A binder for this site has to cover a patch of aromatic and aliphatic side chains while also satisfying the hydroxyls and exposed backbone around it. The target is a DUF1697 domain-containing protein from a Gemmatimonadaceae bacterium. Every structure here was computed, and every change in binding is a prediction rather than a measurement.

Target sequence: MQQYVAFLSGIAVGSKAVDGKTLHTVFERLGFLGVETFFASGNVGFRTAVGRLQPLEAQISRILRKETGHEIDAFIRTPAELTDIVDYRPFPADAAQPPGSSMFVVFLSERPNVNVERGLRACRTDQDDFNINGREIYWLRRSRHGASQSSSPPLAKALGVPATVRSLETVKKLAAKFR

Starting minibinder: VSLEAVRRVMATPARLPAKAIPNVESNPAYRAARDAARNPDDPEAVARAADEVLDIEPEDLLGQLLTLDPSIDVDEFREFYARQKRLREERRRQ

The binder's fourth helix lay against target Phe104, Trp139 and Val165. Each trial mutated the current lead, initially this starting design, and was compared with it. Residues belong to the binder unless marked as the target's.

## Trial 1: positions 59 and 64

Valine went in place of Glu59, which grazed target Ser102, Phe104 and Ser167, and threonine in place of Gln64, which rested on target Val165. The variant ranked far lower. No reliable binding pose emerged, perhaps because both β-branched replacements suit a helix poorly.

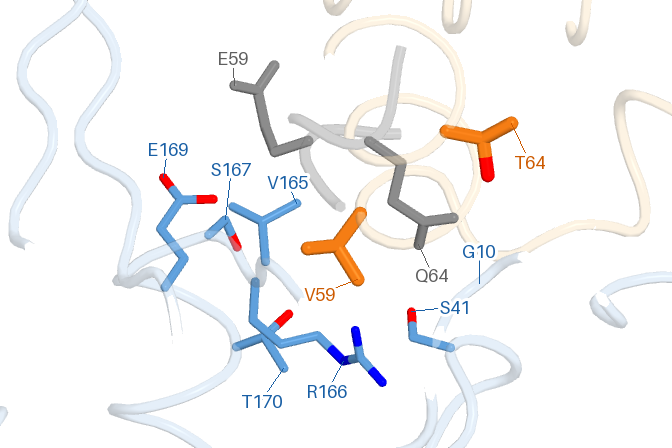
Valine at 59 and threonine at 64, overlaid on the earlier pose near target Val165 and Ser167, with old side chains gray, new ones orange and target residues blue. Each close-up shows one of several predicted models, with close polar atoms joined by dashes; the text counts only contacts that most of the models share.

## Trial 2: positions 17 and 52

Glutamine in place of Pro17 came with phenylalanine in place of Glu52; neither original touched the target steadily. The modelled interaction got stronger, and this became the current lead. Phe52 settled on target Gly14, while Gln17 brushed target Val13 and Leu16 packed against it. Covering this loop with nonpolar surface probably helped, though the mutations were not separated.

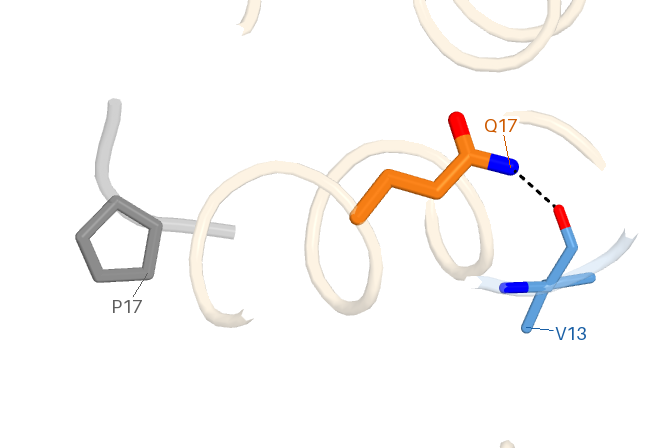
Glutamine in place of Pro17 beside target Val13, with the old binder overlaid on the new pose.

## Trial 3: positions 52 and 53

Tyrosine was tried in place of Phe52, which lay on target Gly14, with alanine in place of Val53, which had no steady contact. This pair ranked lower. Tyr52 lay on target Lys16 instead, and Leu16 left target Val13, suggesting a looser fit along that loop.

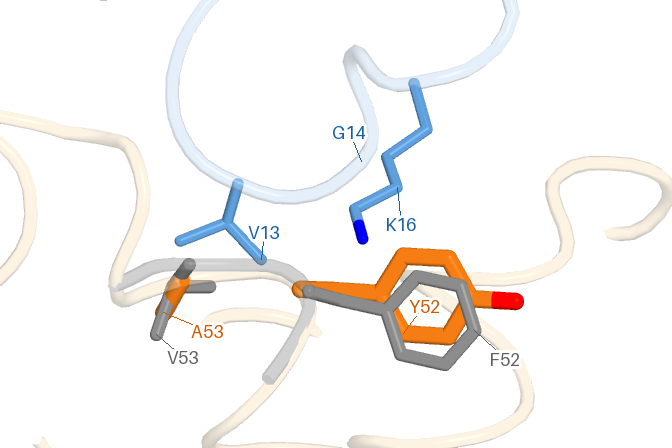
Tyrosine at 52 and alanine at 53, with target Val13, Gly14 and Lys16.

## Trial 4: positions 66 and 78

Leu66 sat against target Phe104, Trp139 and Arg141, and Arg78 hydrogen-bonded to target Ser102 and the backbone of target Gly100. With phenylalanine in place of Leu66 and tryptophan in place of Arg78, the modelled interaction got much weaker. Phe66 kept the same neighbors, but Trp78 found no partner. Glu59 also lost a hydrogen bond that the lead made to target Ser102, so the damage plausibly centered on this polar edge.

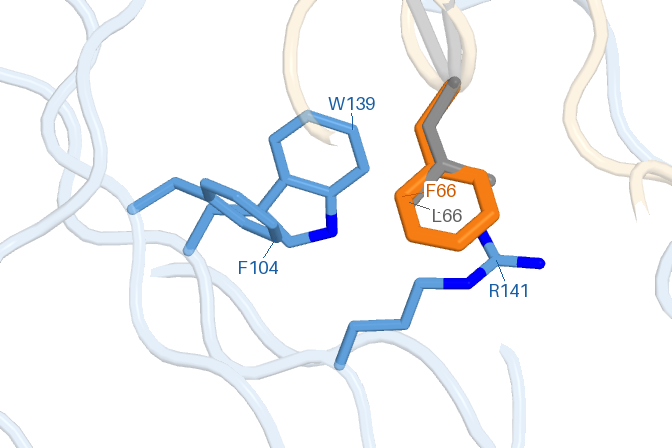
Phenylalanine in place of Leu66, with target Phe104, Trp139 and Arg141.

## Trial 5: positions 63 and 72

Tyrosine went in place of Gly63, which skimmed target Phe104, Trp139 and Val165, and alanine in place of Ile72, whose backbone hydrogen-bonded to target Arg141. The ranking fell sharply. Tyr63 packed on those hydrophobic residues, but the binder shifted, Ala72 lost contact and Asp60 parted from target Ser41. The ring may have wedged the surfaces apart.

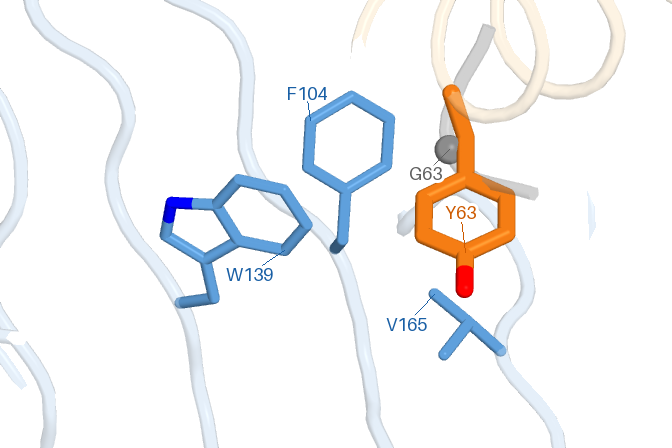
Tyrosine in place of Gly63, with target Phe104, Trp139 and Val165.

## Trial 6: positions 57 and 70

Leucine in place of Glu57, which leaned on target Phe39, accompanied valine in place of Pro70, which lay on target Pro154 and made a backbone hydrogen bond to target Arg141. The design ranked far lower, with no trustworthy pose. Both positions flank the fourth helix, and proline's rigidity may have helped to orient it.

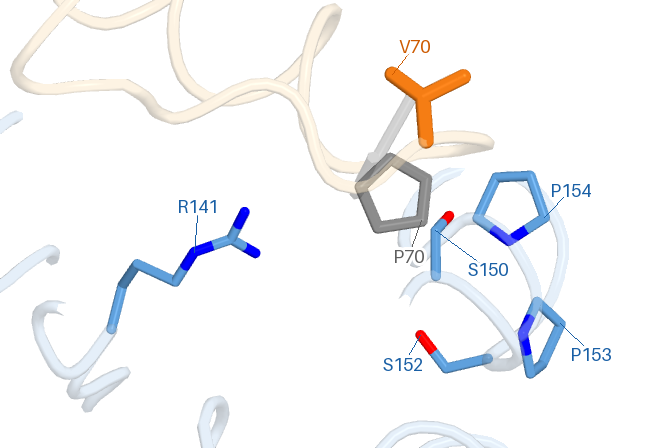
Valine in place of Pro70, overlaid on the earlier pose near target Arg141 and Pro154.

## Trial 7: positions 52 and 78

Isoleucine was put in place of Phe52, the ring on target Gly14, and leucine in place of Arg78, the hydrogen-bond donor to target Gly100 and Ser102. A much weaker modelled interaction followed. Neither replacement held a steady contact. Isoleucine presumably lacked the ring's reach, and leucine's side chain cannot form hydrogen bonds.

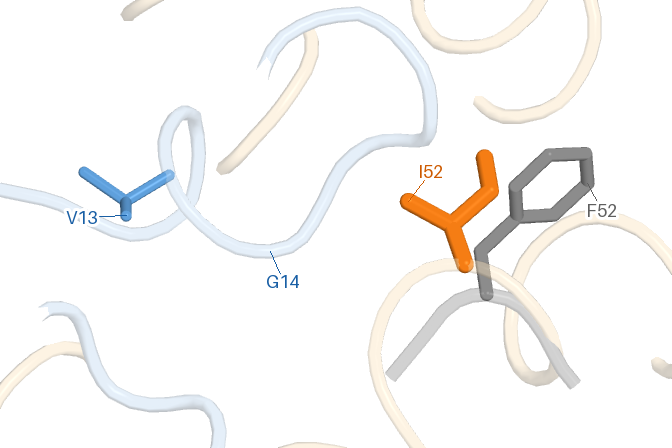
Isoleucine in place of Phe52, with target Val13 and Gly14.

## Trial 8: positions 68 and 81

Arginine in place of Leu68, which brushed target Pro154 and Ala156, was paired with phenylalanine in place of Tyr81, which had no steady contact. The variant ranked lower. Contacts at both positions were essentially unchanged and do not explain why.

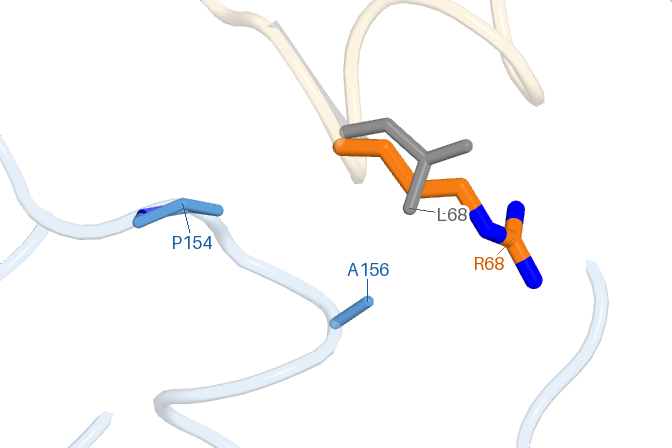
Arginine in place of Leu68, with target Pro154 and Ala156.

## Trial 9: positions 72 and 75

Ile72 offered its backbone to target Arg141, and Asp75 grazed target Ser143. Tryptophan in place of Ile72 and glutamine in place of Asp75 weakened the modelled interaction. The backbone bond survived, but Gln75 lost touch, and the large indole found no packing on the target that might have compensated.

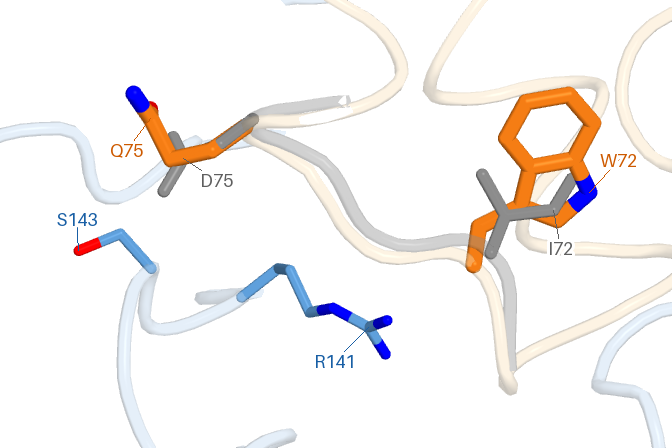
Tryptophan at 72 and glutamine at 75, with target Arg141 and Ser143.

## Trial 10: positions 55 and 63

Leucine went in place of Asp55, lightly touching target Ala40, and alanine in place of Gly63, close to target Phe104, Trp139 and Val165. The result ranked far lower. Leu55 only skimmed the surface; Ala63 packed on target Phe104 and Val165, and the pose shifted, as it had with tyrosine. Even a methyl group may be too much here.

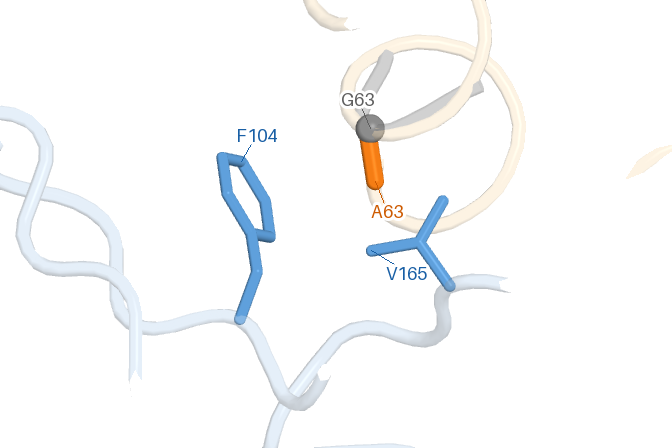
Alanine in place of Gly63, with target Phe104 and Val165.

## Trial 11: positions 52 and 66

Tyrosine was placed at two sites: in place of Phe52, on target Gly14, and of Leu66, on target Phe104, Trp139 and Arg141. The modelled interaction got weaker. Tyr52 again moved to target Lys16 and Tyr66 kept leucine's partners, but Glu57 left target Phe39 and Ile72 lost its bond to target Arg141. The extra bulk may have unsettled these neighbors.

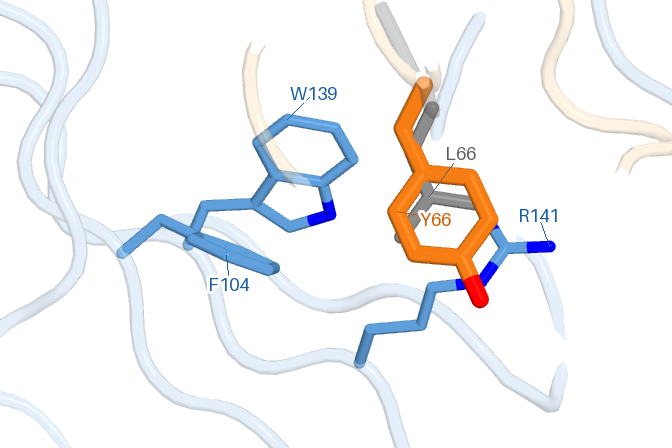
Tyrosine in place of Leu66, with target Phe104, Trp139 and Arg141.

## Trial 12: positions 53 and 78

Serine in place of Val53, which had no steady contact, came with lysine in place of Arg78, bonded to target Gly100 and Ser102. The design ranked far lower. Ser53 brushed target Val13, and Lys78 merely grazed target Gly100. Since lysine keeps the charge, arginine's longer reach and branched donor group were probably what this edge needed.

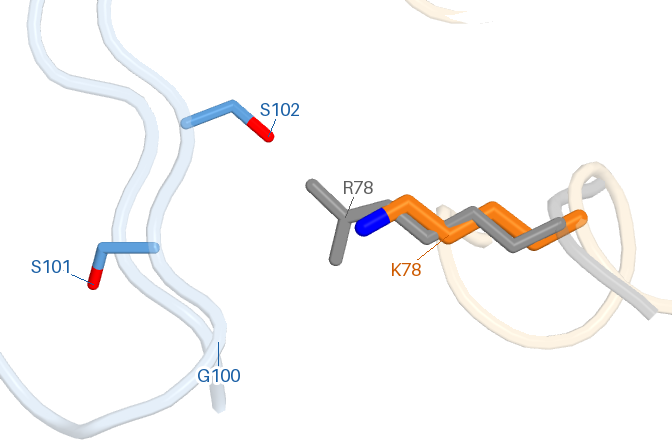
Lysine in place of Arg78, with target Gly100, Ser101 and Ser102.

## Trial 13: positions 17 and 68

Arginine went in place of Gln17, which brushed target Val13, and methionine in place of Leu68, which brushed target Pro154 and Ala156. The modelled interaction strengthened, making this the current lead. Arg17 hydrogen-bonded to the backbone of target Val13, while Met68 touched as lightly as leucine. The new bond is the likelier cause, although neither mutation was tested alone.

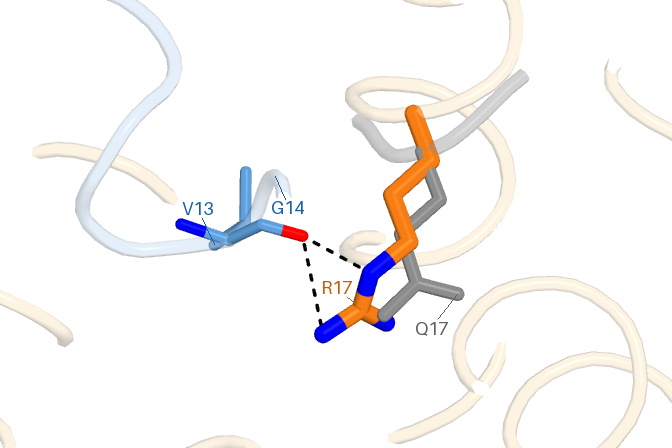
Arginine in place of Gln17, with target Val13 and Gly14.

## Trial 14: positions 19 and 68

Alanine was tried in place of Lys19, just touching target Glu71, and arginine in place of Met68, near target Pro154 and Ala156. The pair ranked lower. Ala19 made no steady contact, and Arg68 grazed only target Pro154. A lost electrostatic attraction, or a charge beside nonpolar residues, could be responsible.

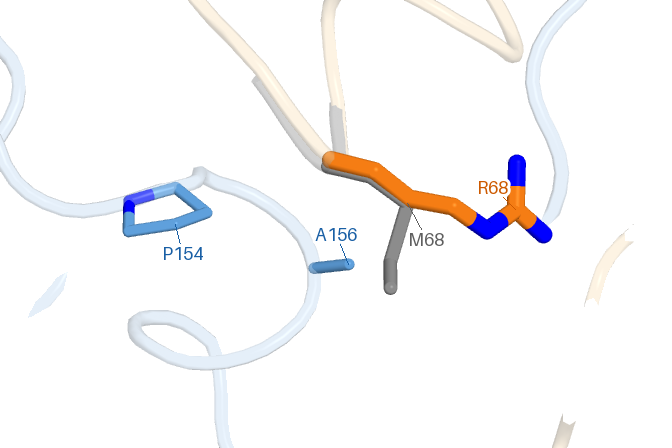
Arginine in place of Met68, with target Pro154 and Ala156.

## Trial 15: positions 21 and 74

Ile21 packed on target His70, and Val74 skimmed target Arg141. With arginine in place of Ile21 and serine in place of Val74, the modelled interaction got weaker. Ser74 kept its faint contact, but Arg21 left the target, a loss that a new hydrogen bond from Asp75 to target Ser143 apparently did not offset.

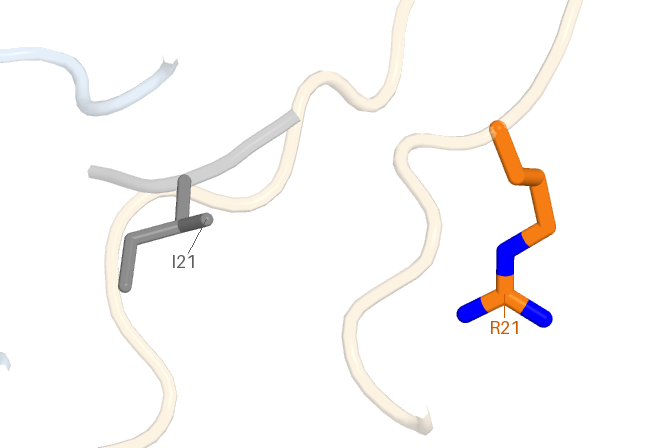
Arginine in place of Ile21, with the old binder overlaid on the new pose and no target residue near enough to draw.

## Trial 16: positions 17 and 21

Glutamine in place of Arg17, bonded to the backbone of target Val13, joined arginine in place of Ile21, on target His70. The ranking dropped. Arg21 did pack on target His70 this time, but Gln17 only grazed the nearby loop, which points toward the missing hydrogen bond.

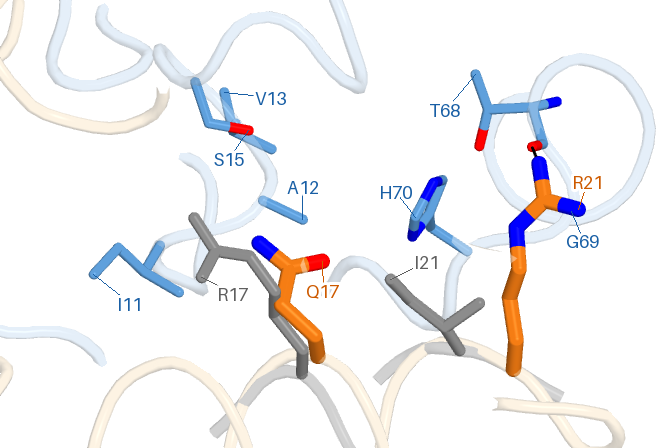
Glutamine at 17 and arginine at 21, with target residues including Ala12, Val13 and His70.

## Trial 17: positions 21 and 68

Arginine went in place of both Ile21, on target His70, and Met68, near target Pro154 and Ala156. The modelled interaction weakened. Each arginine touched those partners only faintly, consistent with both positions preferring uncharged, nonpolar side chains.

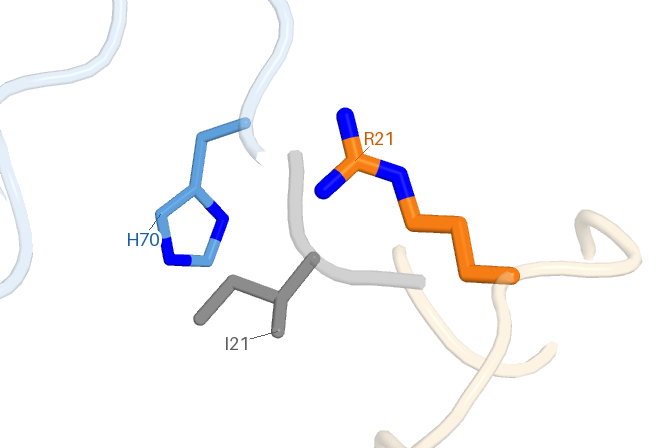
Arginine in place of Ile21 near target His70, with the old binder overlaid on the new pose.

## Trial 18: positions 17 and 79

Glutamine was put in place of Arg17, the donor to target Val13, and arginine in place of Glu79, which had no steady contact. This variant ranked lower. Arg79 stayed clear of the target and Gln17 again failed to make the backbone bond, further suggesting that Arg17 contributed.

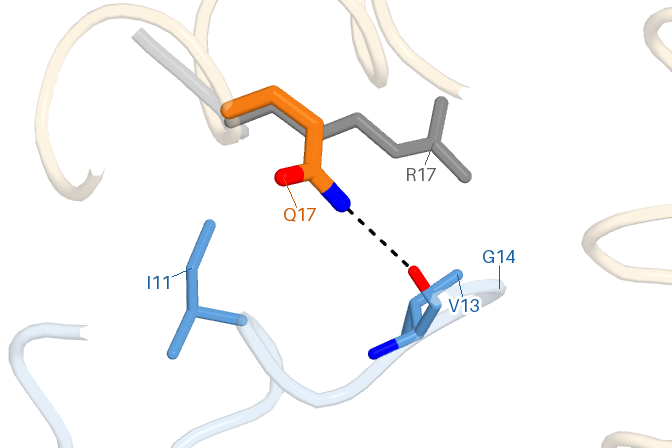
Glutamine in place of Arg17, with target Ile11, Val13 and Gly14.

## The resulting design

The best design came from trial 13 and ranked far higher than the start, with a confidently predicted interface. It carried arginine in place of Pro17, phenylalanine in place of Glu52 and methionine in place of Leu68.

Final sequence: VSLEAVRRVMATPARLRAKAIPNVESNPAYRAARDAARNPDDPEAVARAADFVLDIEPEDLLGQLLTMDPSIDVDEFREFYARQKRLREERRRQ

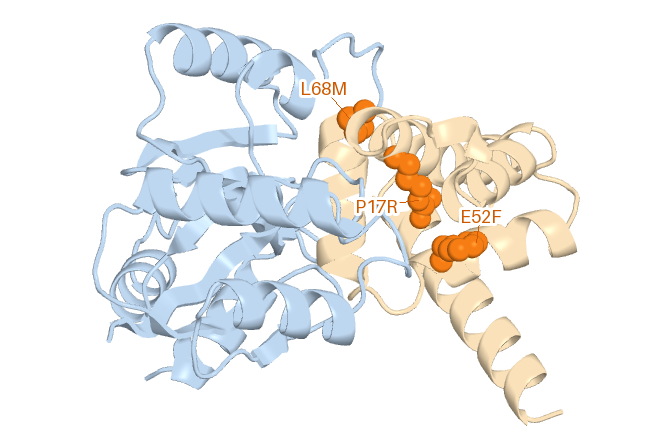
The final complex, with the target pale blue, the binder pale orange and the side chains that differ from the start as orange spheres.

The predictions favor a closely seated fourth helix. Leu62, Leu66 and Thr67 covered the hydrophobic patch around target Phe104 and Trp139, with glycine at 63 apparently allowing the close approach. Asp60, never mutated, hydrogen-bonded to target Ser41, Ser167 and Thr170, and the backbones of Pro70 and Ile72 engaged target Arg141.

At the edges, they favor long hydrogen-bond donors: Arg78 toward target Gly100 and Ser102, and Arg17 toward the backbone of target Val13. Nonpolar side chains suited Ile21, on target His70, and Phe52, which in the final model lay on target Lys16 while Asp51 formed a salt bridge to that lysine.

Because mutations came in pairs, the cautions are inferences. The predictions favor avoiding any side chain at 63, aromatic rings at 66, arginine at 21 or 68, and the replacement of Arg78, even by lysine.